Client: What are we starting from?

Consultant: The target is immunity protein 35 of a Chitinophaga polymorphic toxin system, or possibly one domain of it: MSMITLDDAINIAREYLHSVRVTPPLELELLLDDVIEFEYGWVFFYQSKEYLKTGDILDALGGNAPIIVNKFDGSLHITGTAHPVEKYISDYVKDLKK

The binder is a nanobody, with both chains numbered sequentially: QVQLVESGGGLVQAGGSLRLSCGASGTLFSTAILGWYRQASGKQRELVASILSDGLTYYADSVKGRFTISRDNAKNTVYLQMNSLKPEDTAVYYCKALHVDDFPPSSYWGQGTQVTVSS

Its CDR2 lies against the target's E37–E39 stretch and the helix carrying E86 and I89. CDR3 reaches from target D33 and D34 across F45 to Y51. All structures here are models, and every effect on binding comes from calculation rather than experiment. Each mutant is built on and compared with the reference, the best design so far.

Client: Take L56M with F103N. Binder L56 has no steady contact, while F103 rests against target Y51, I57 and A60.

Consultant: This is a far better predicted binder and becomes the reference. N103 hydrogen-bonds to target Q47, N64 and the L61 backbone, while M56 grazes I89. The amide probably suits this polar site, though neither swap is tested alone.

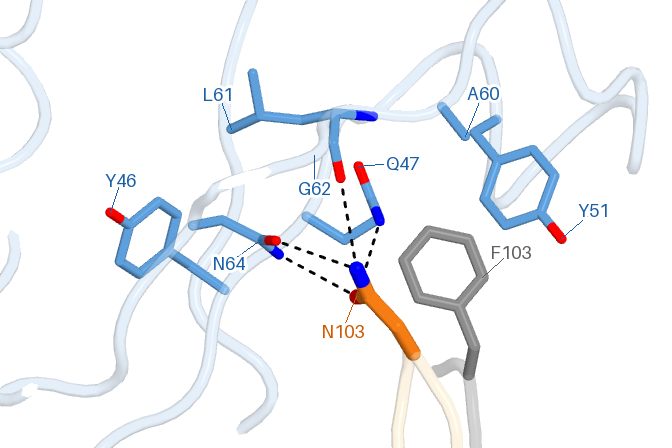
F103N near target Q47, L61 and N64, with the old side chain gray, the new one orange and target residues blue. Only one of the repeated predictions is pictured each time, with dashes for its possible hydrogen bonds; the text goes by what most predictions agree on, which may be fewer bonds.

Client: What about Y58E? This CDR2 tyrosine hydrogen-bonds to target E37 and lies along E37, F38 and E39.

Consultant: It is predicted to be severely damaging, and no reliable binding mode emerges. The swap removes a broad ring and puts a negative charge beside two target glutamates, which likely repel it.

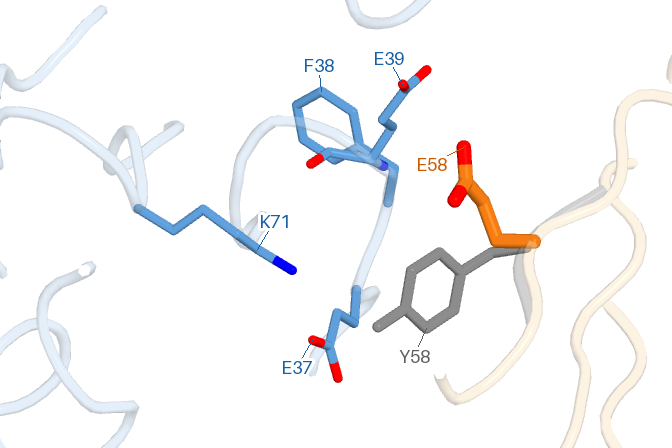
Y58E overlaid on the reference pose, by target E37, F38 and E39.

Client: And I33K with V100L? I33 in CDR1 touches target I36 and E86; V100 in CDR3 touches F45 and V85.

Consultant: The calculation strongly disfavors the pair and cannot place the nanobody with confidence. Lysine may bury a charge against target I36, or leucine may crowd its neighbors.

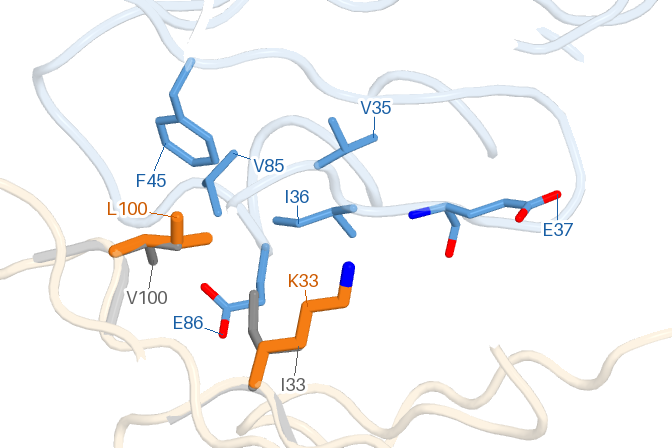
I33K and V100L overlaid on the reference pose, near target I36, F45, V85 and E86.

Client: L52 and D54 in CDR2 both lean on target E86. What do L52Y and D54W do?

Consultant: That mutant is predicted to bind much worse. W54 stays against E86, but Y52 moves to target I36 and the E37 backbone, and binder S53 loses its backbone hydrogen bond to E86. Two large rings may push the loop out of position.

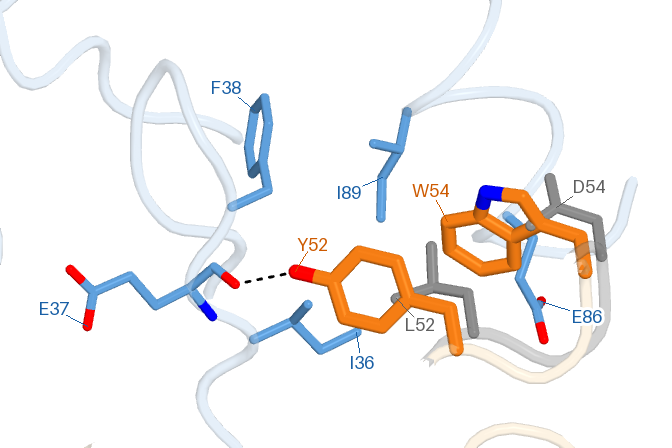
L52Y and D54W beside target I36, E37 and E86.

Client: How about Y58F with P105A? Y58 covers target E37–E39, and P105 in CDR3 sits against D34 and F45.

Consultant: Together they are computed to be highly unfavorable, with no dependable pose. One swap removes the hydroxyl and the other shrinks and loosens a loop residue. Either could matter.

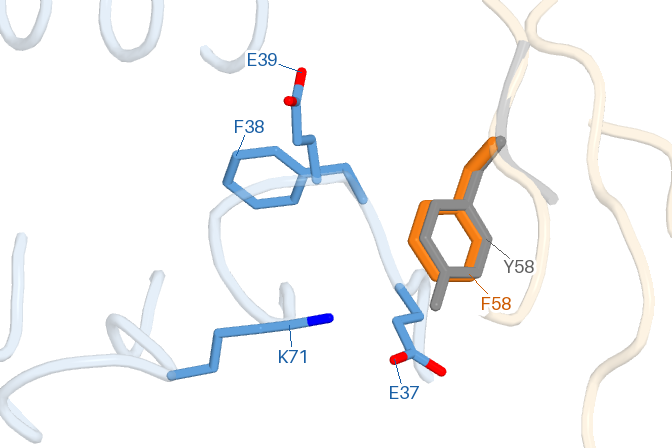
Y58F with target E37, F38, E39 and K71.

Client: Suppose Y58H changes that same ring, and K96D replaces the CDR3 lysine that hydrogen-bonds to the target's D33 backbone.

Consultant: The result is a far poorer predicted binder, and its placement is uncertain. Aspartate cannot donate that bond and may be repelled by target D33 and D34, but this pair cannot separate the two swaps.

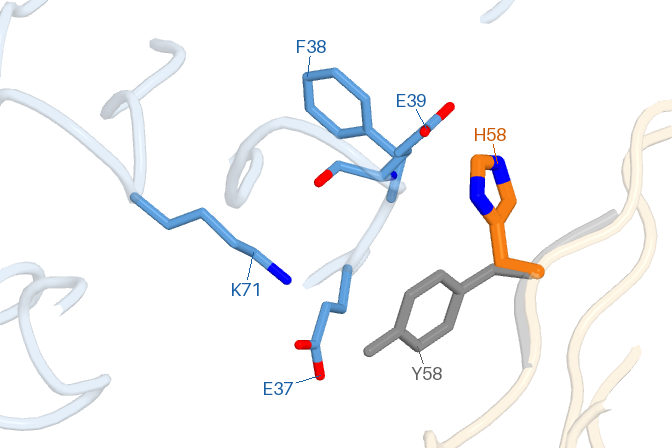
Y58H overlaid on the reference pose, near target E37, F38 and E39.

Client: Now pair Y58H with P105V, changing the residues on target E37–E39 and on D34 and F45.

Consultant: This is predicted to be tolerated, with little change, so the reference stays. H58 touches E37 and F38 without the hydrogen bond, V105 keeps proline's partners, and binder K96 gains a salt bridge to target D34. So the tyrosine's bond seems dispensable here, and K96D becomes the likelier cause of the previous result.

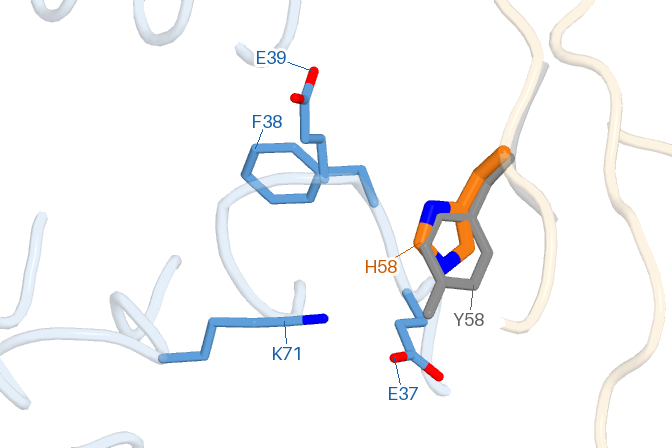
Y58H alongside target E37, F38 and E39.

Client: What of L52K with N103Q? L52 touches target E86, and N103 bonds to Q47, N64 and the L61 backbone.

Consultant: They are heavily disfavored by the calculation, which finds no convincing pose. Glutamine's extra carbon may carry the amide past its partners, or lysine may replace leucine's packing poorly despite the nearby acid.

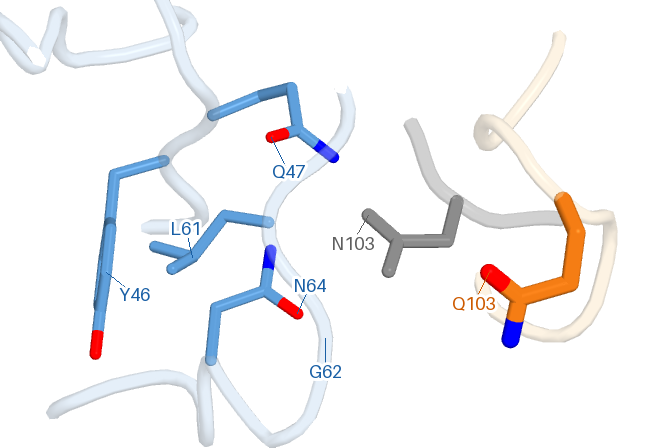
N103Q overlaid on the reference pose, by target Q47, L61 and N64.

Client: And N103P with S106A? That changes the same bonded asparagine and a serine with no steady contact.

Consultant: Predicted binding is much worse. P103 makes no lasting contact, A106 just brushes target D34, and binder P104 leaves target L52. Small gains at target L31 and D33 don't compensate. Losing the asparagine's hydrogen bonds is the likely cause, though it is not isolated.

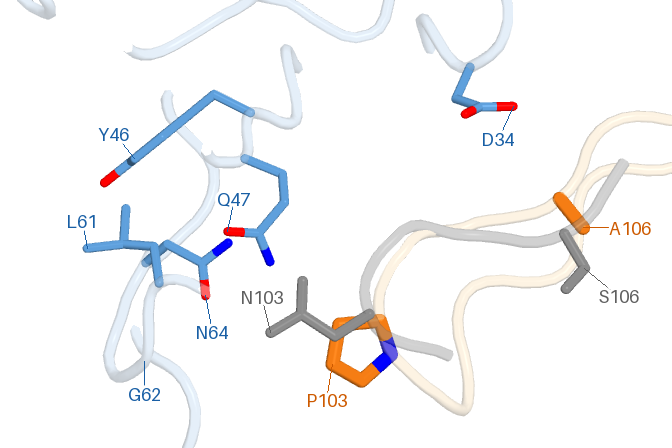
N103P and S106A with target D34, Q47, L61 and N64.

Client: Neither D101 nor D102 in CDR3 steadily touches the target. What happens with D101R and D102I?

Consultant: The pair is computed to be favorable and is carried forward. R101 lies against target P84 and forms a salt bridge with E86, although binder I33 and S53 each lose a contact with E86. I102 has no steady partner. Shedding two negative charges near an acidic surface may also help.

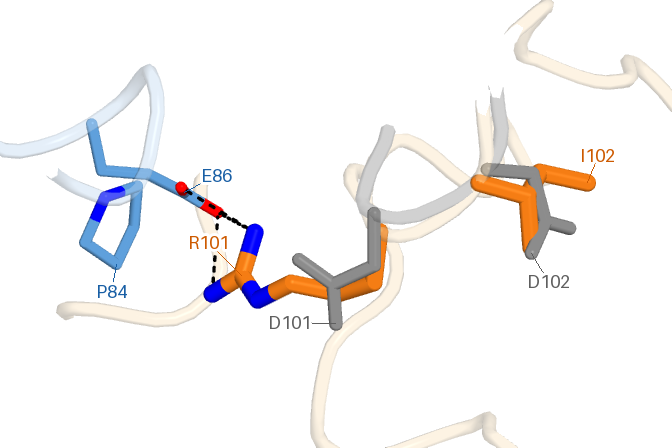
D101R and D102I near target P84 and E86.

Client: Then R101W, replacing that arginine on target P84 and E86?

Consultant: It is a poorer predicted binder. W101 keeps the P84 contact but cannot form the salt bridge, which suggests that positive charge serves better than ring surface here.

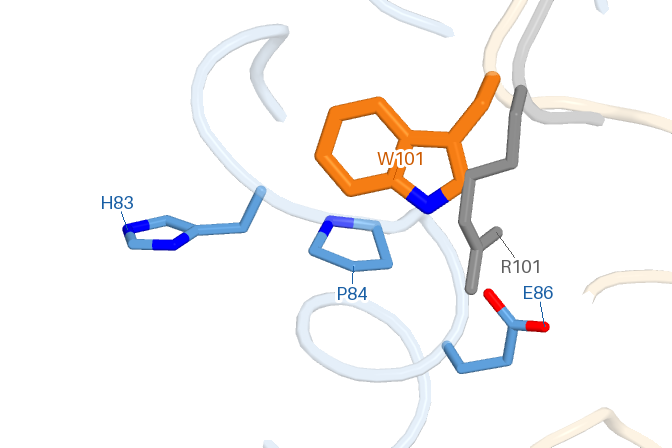
R101W beside target H83, P84 and E86.

Client: How does V100T fare? The valine sits against target F45 and V85.

Consultant: It is predicted to be advantageous and joins the reference. Threonine, similarly small and branched, keeps both partners, and binder I33 regains target E86. The contacts don't show why a hydroxyl helps.

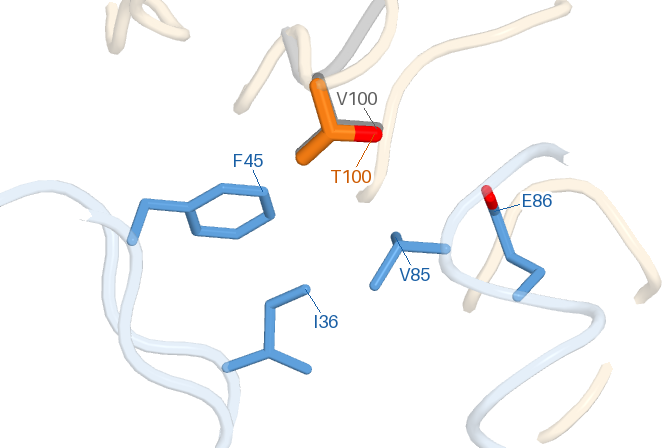
V100T among target I36, F45, V85 and E86.

Client: Consider L28I with S53G. L28 has no steady contact; S53 bonds to target E86 through both backbone and side chain.

Consultant: The pair is computed to be about neutral and is not kept. I28 also stays clear of the target, and G53 retains the backbone bond, so the serine hydroxyl appears to add little.

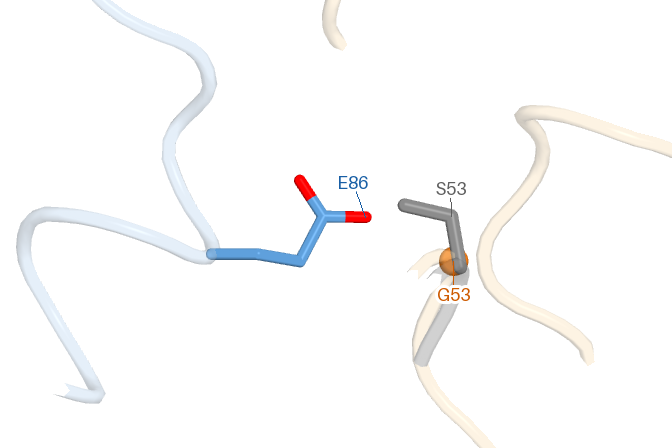
S53G next to target E86.

Client: What about S107F? This CDR3 serine hydrogen-bonds to target D34 and the D33 backbone.

Consultant: It is predicted to be very damaging. The nanobody adopts a different pose, with F107 against target I4. A large nonpolar ring probably cannot be accommodated at the original acidic loop.

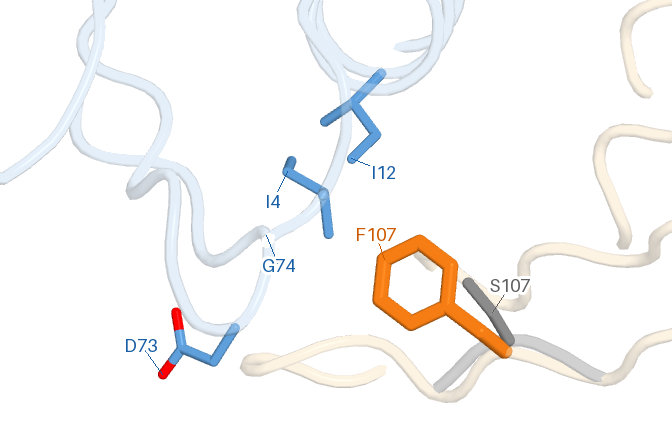
S107F near target I4 and I12, with the old binder overlaid on the new pose.

Client: And Y58W with S107M, changing the ring on target E37–E39 and the serine at D33 and D34?

Consultant: The calculation strongly disfavors this mutant and yields no trustworthy pose. Methionine lacks serine's hydrogen-bond donor and tryptophan may be too bulky, but their effects can't be separated.

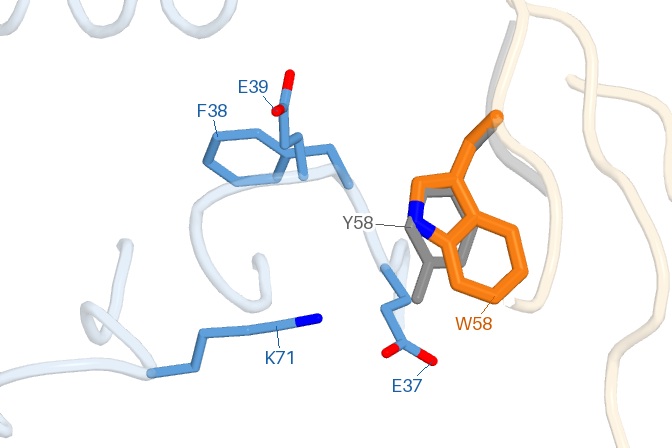
Y58W overlaid on the reference pose, by target E37, F38 and E39.

Client: What does S107N do to that serine's hold on target D33 and D34?

Consultant: This mutant is predicted to bind better and becomes the reference. N107 bonds to D34, but the D33 backbone bond goes, as does binder P105's contact with target L31. An amide donor suits an aspartate, yet the contacts alone don't explain the gain.

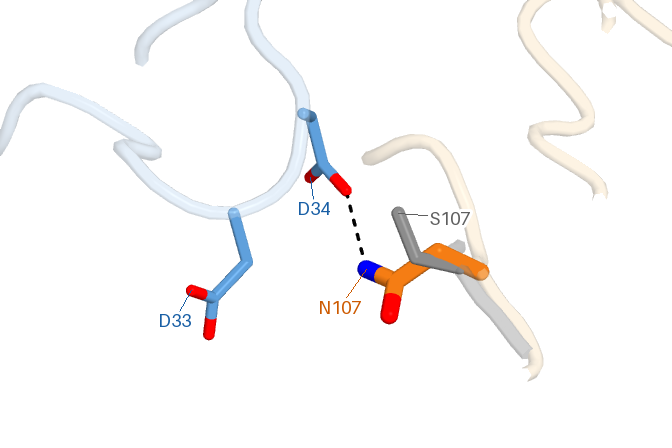
S107N with target D33 and D34.

Client: L98 in CDR3 nestles against target D34 and I36. How about L98F?

Consultant: That swap is computed to be very unfavorable, leaving the pose unresolved. The rigid ring is probably too large for the space leucine fills.

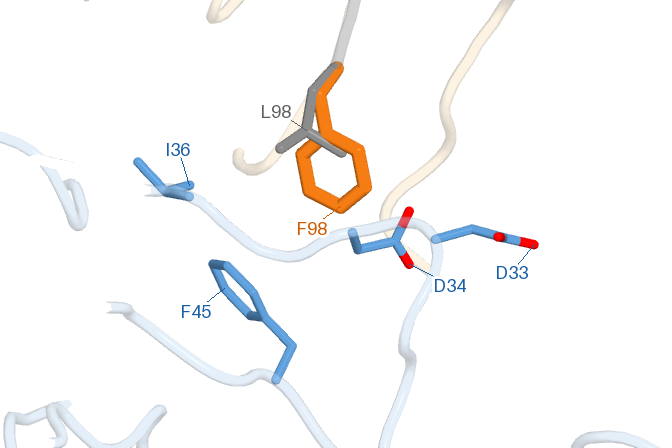
L98F overlaid on the reference pose, near target D34, I36 and F45.

Client: And P105H, where the proline touches target D34 and F45?

Consultant: It is a much poorer predicted binder. H105 keeps both partners and adds a hydrogen bond to D34. However, binder T100 loses target V85, and N103 loses its bonds to Q47 and the L61 backbone. The larger residue seems to displace CDR3, costing more than it adds.

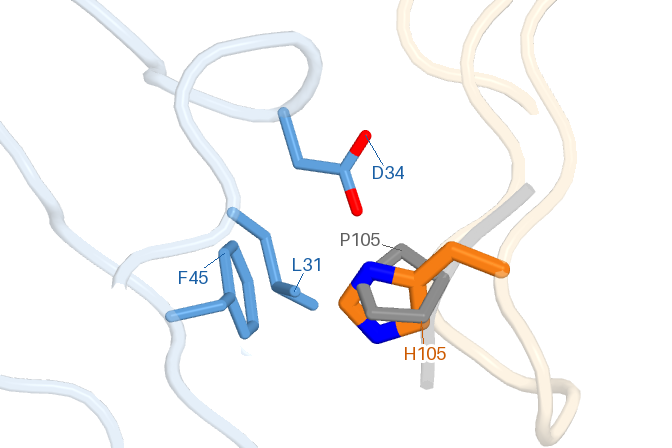
P105H beside target L31, D34 and F45.

Client: Which design comes out best overall?

Consultant: The one carrying L56M, V100T, D101R, D102I, F103N and S107N. It has a confidently modelled interface and is predicted to bind far better than the start: QVQLVESGGGLVQAGGSLRLSCGASGTLFSTAILGWYRQASGKQRELVASILSDGMTYYADSVKGRFTISRDNAKNTVYLQMNSLKPEDTAVYYCKALHTRINPPSNYWGQGTQVTVSS

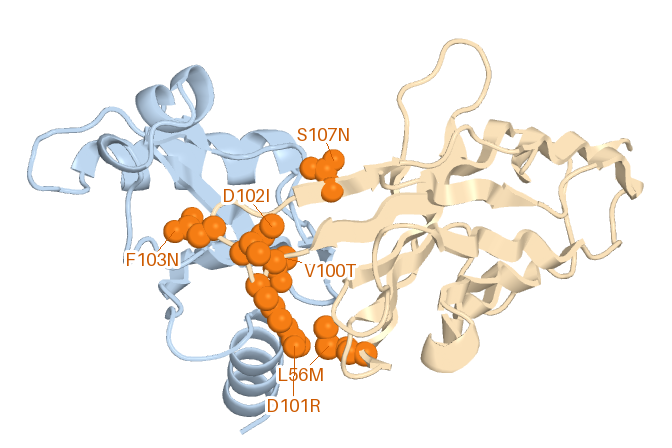
The final complex, with the target pale blue, the binder pale orange and the side chains that differ from the start as orange spheres.

Client: So what does this target want from a binder?

Consultant: The predictions favor a closely fitted CDR3 with well-placed polar groups. That means asparagine at 103 for target Q47, N64 and the L61 backbone, and a small hydrogen-bond donor at 107 for D34, preferably asparagine. Along target I36, F45 and V85, they favor compact side chains: leucine at 98, threonine at 100 and proline at 105, where valine passes alongside H58.

Arginine is preferred to tryptophan at 101, near target P84 and E86, though its salt bridge does not persist in the final model. Tyrosine at 58 covers target E37–E39, with histidine tolerated in one pairing. Binder I33, L52 and K96 look worth keeping, although they are only changed in pairs.

Avoid negative charge facing the target's acidic patches, at 58 and probably 96, and avoid rings at 98, 105 and 107.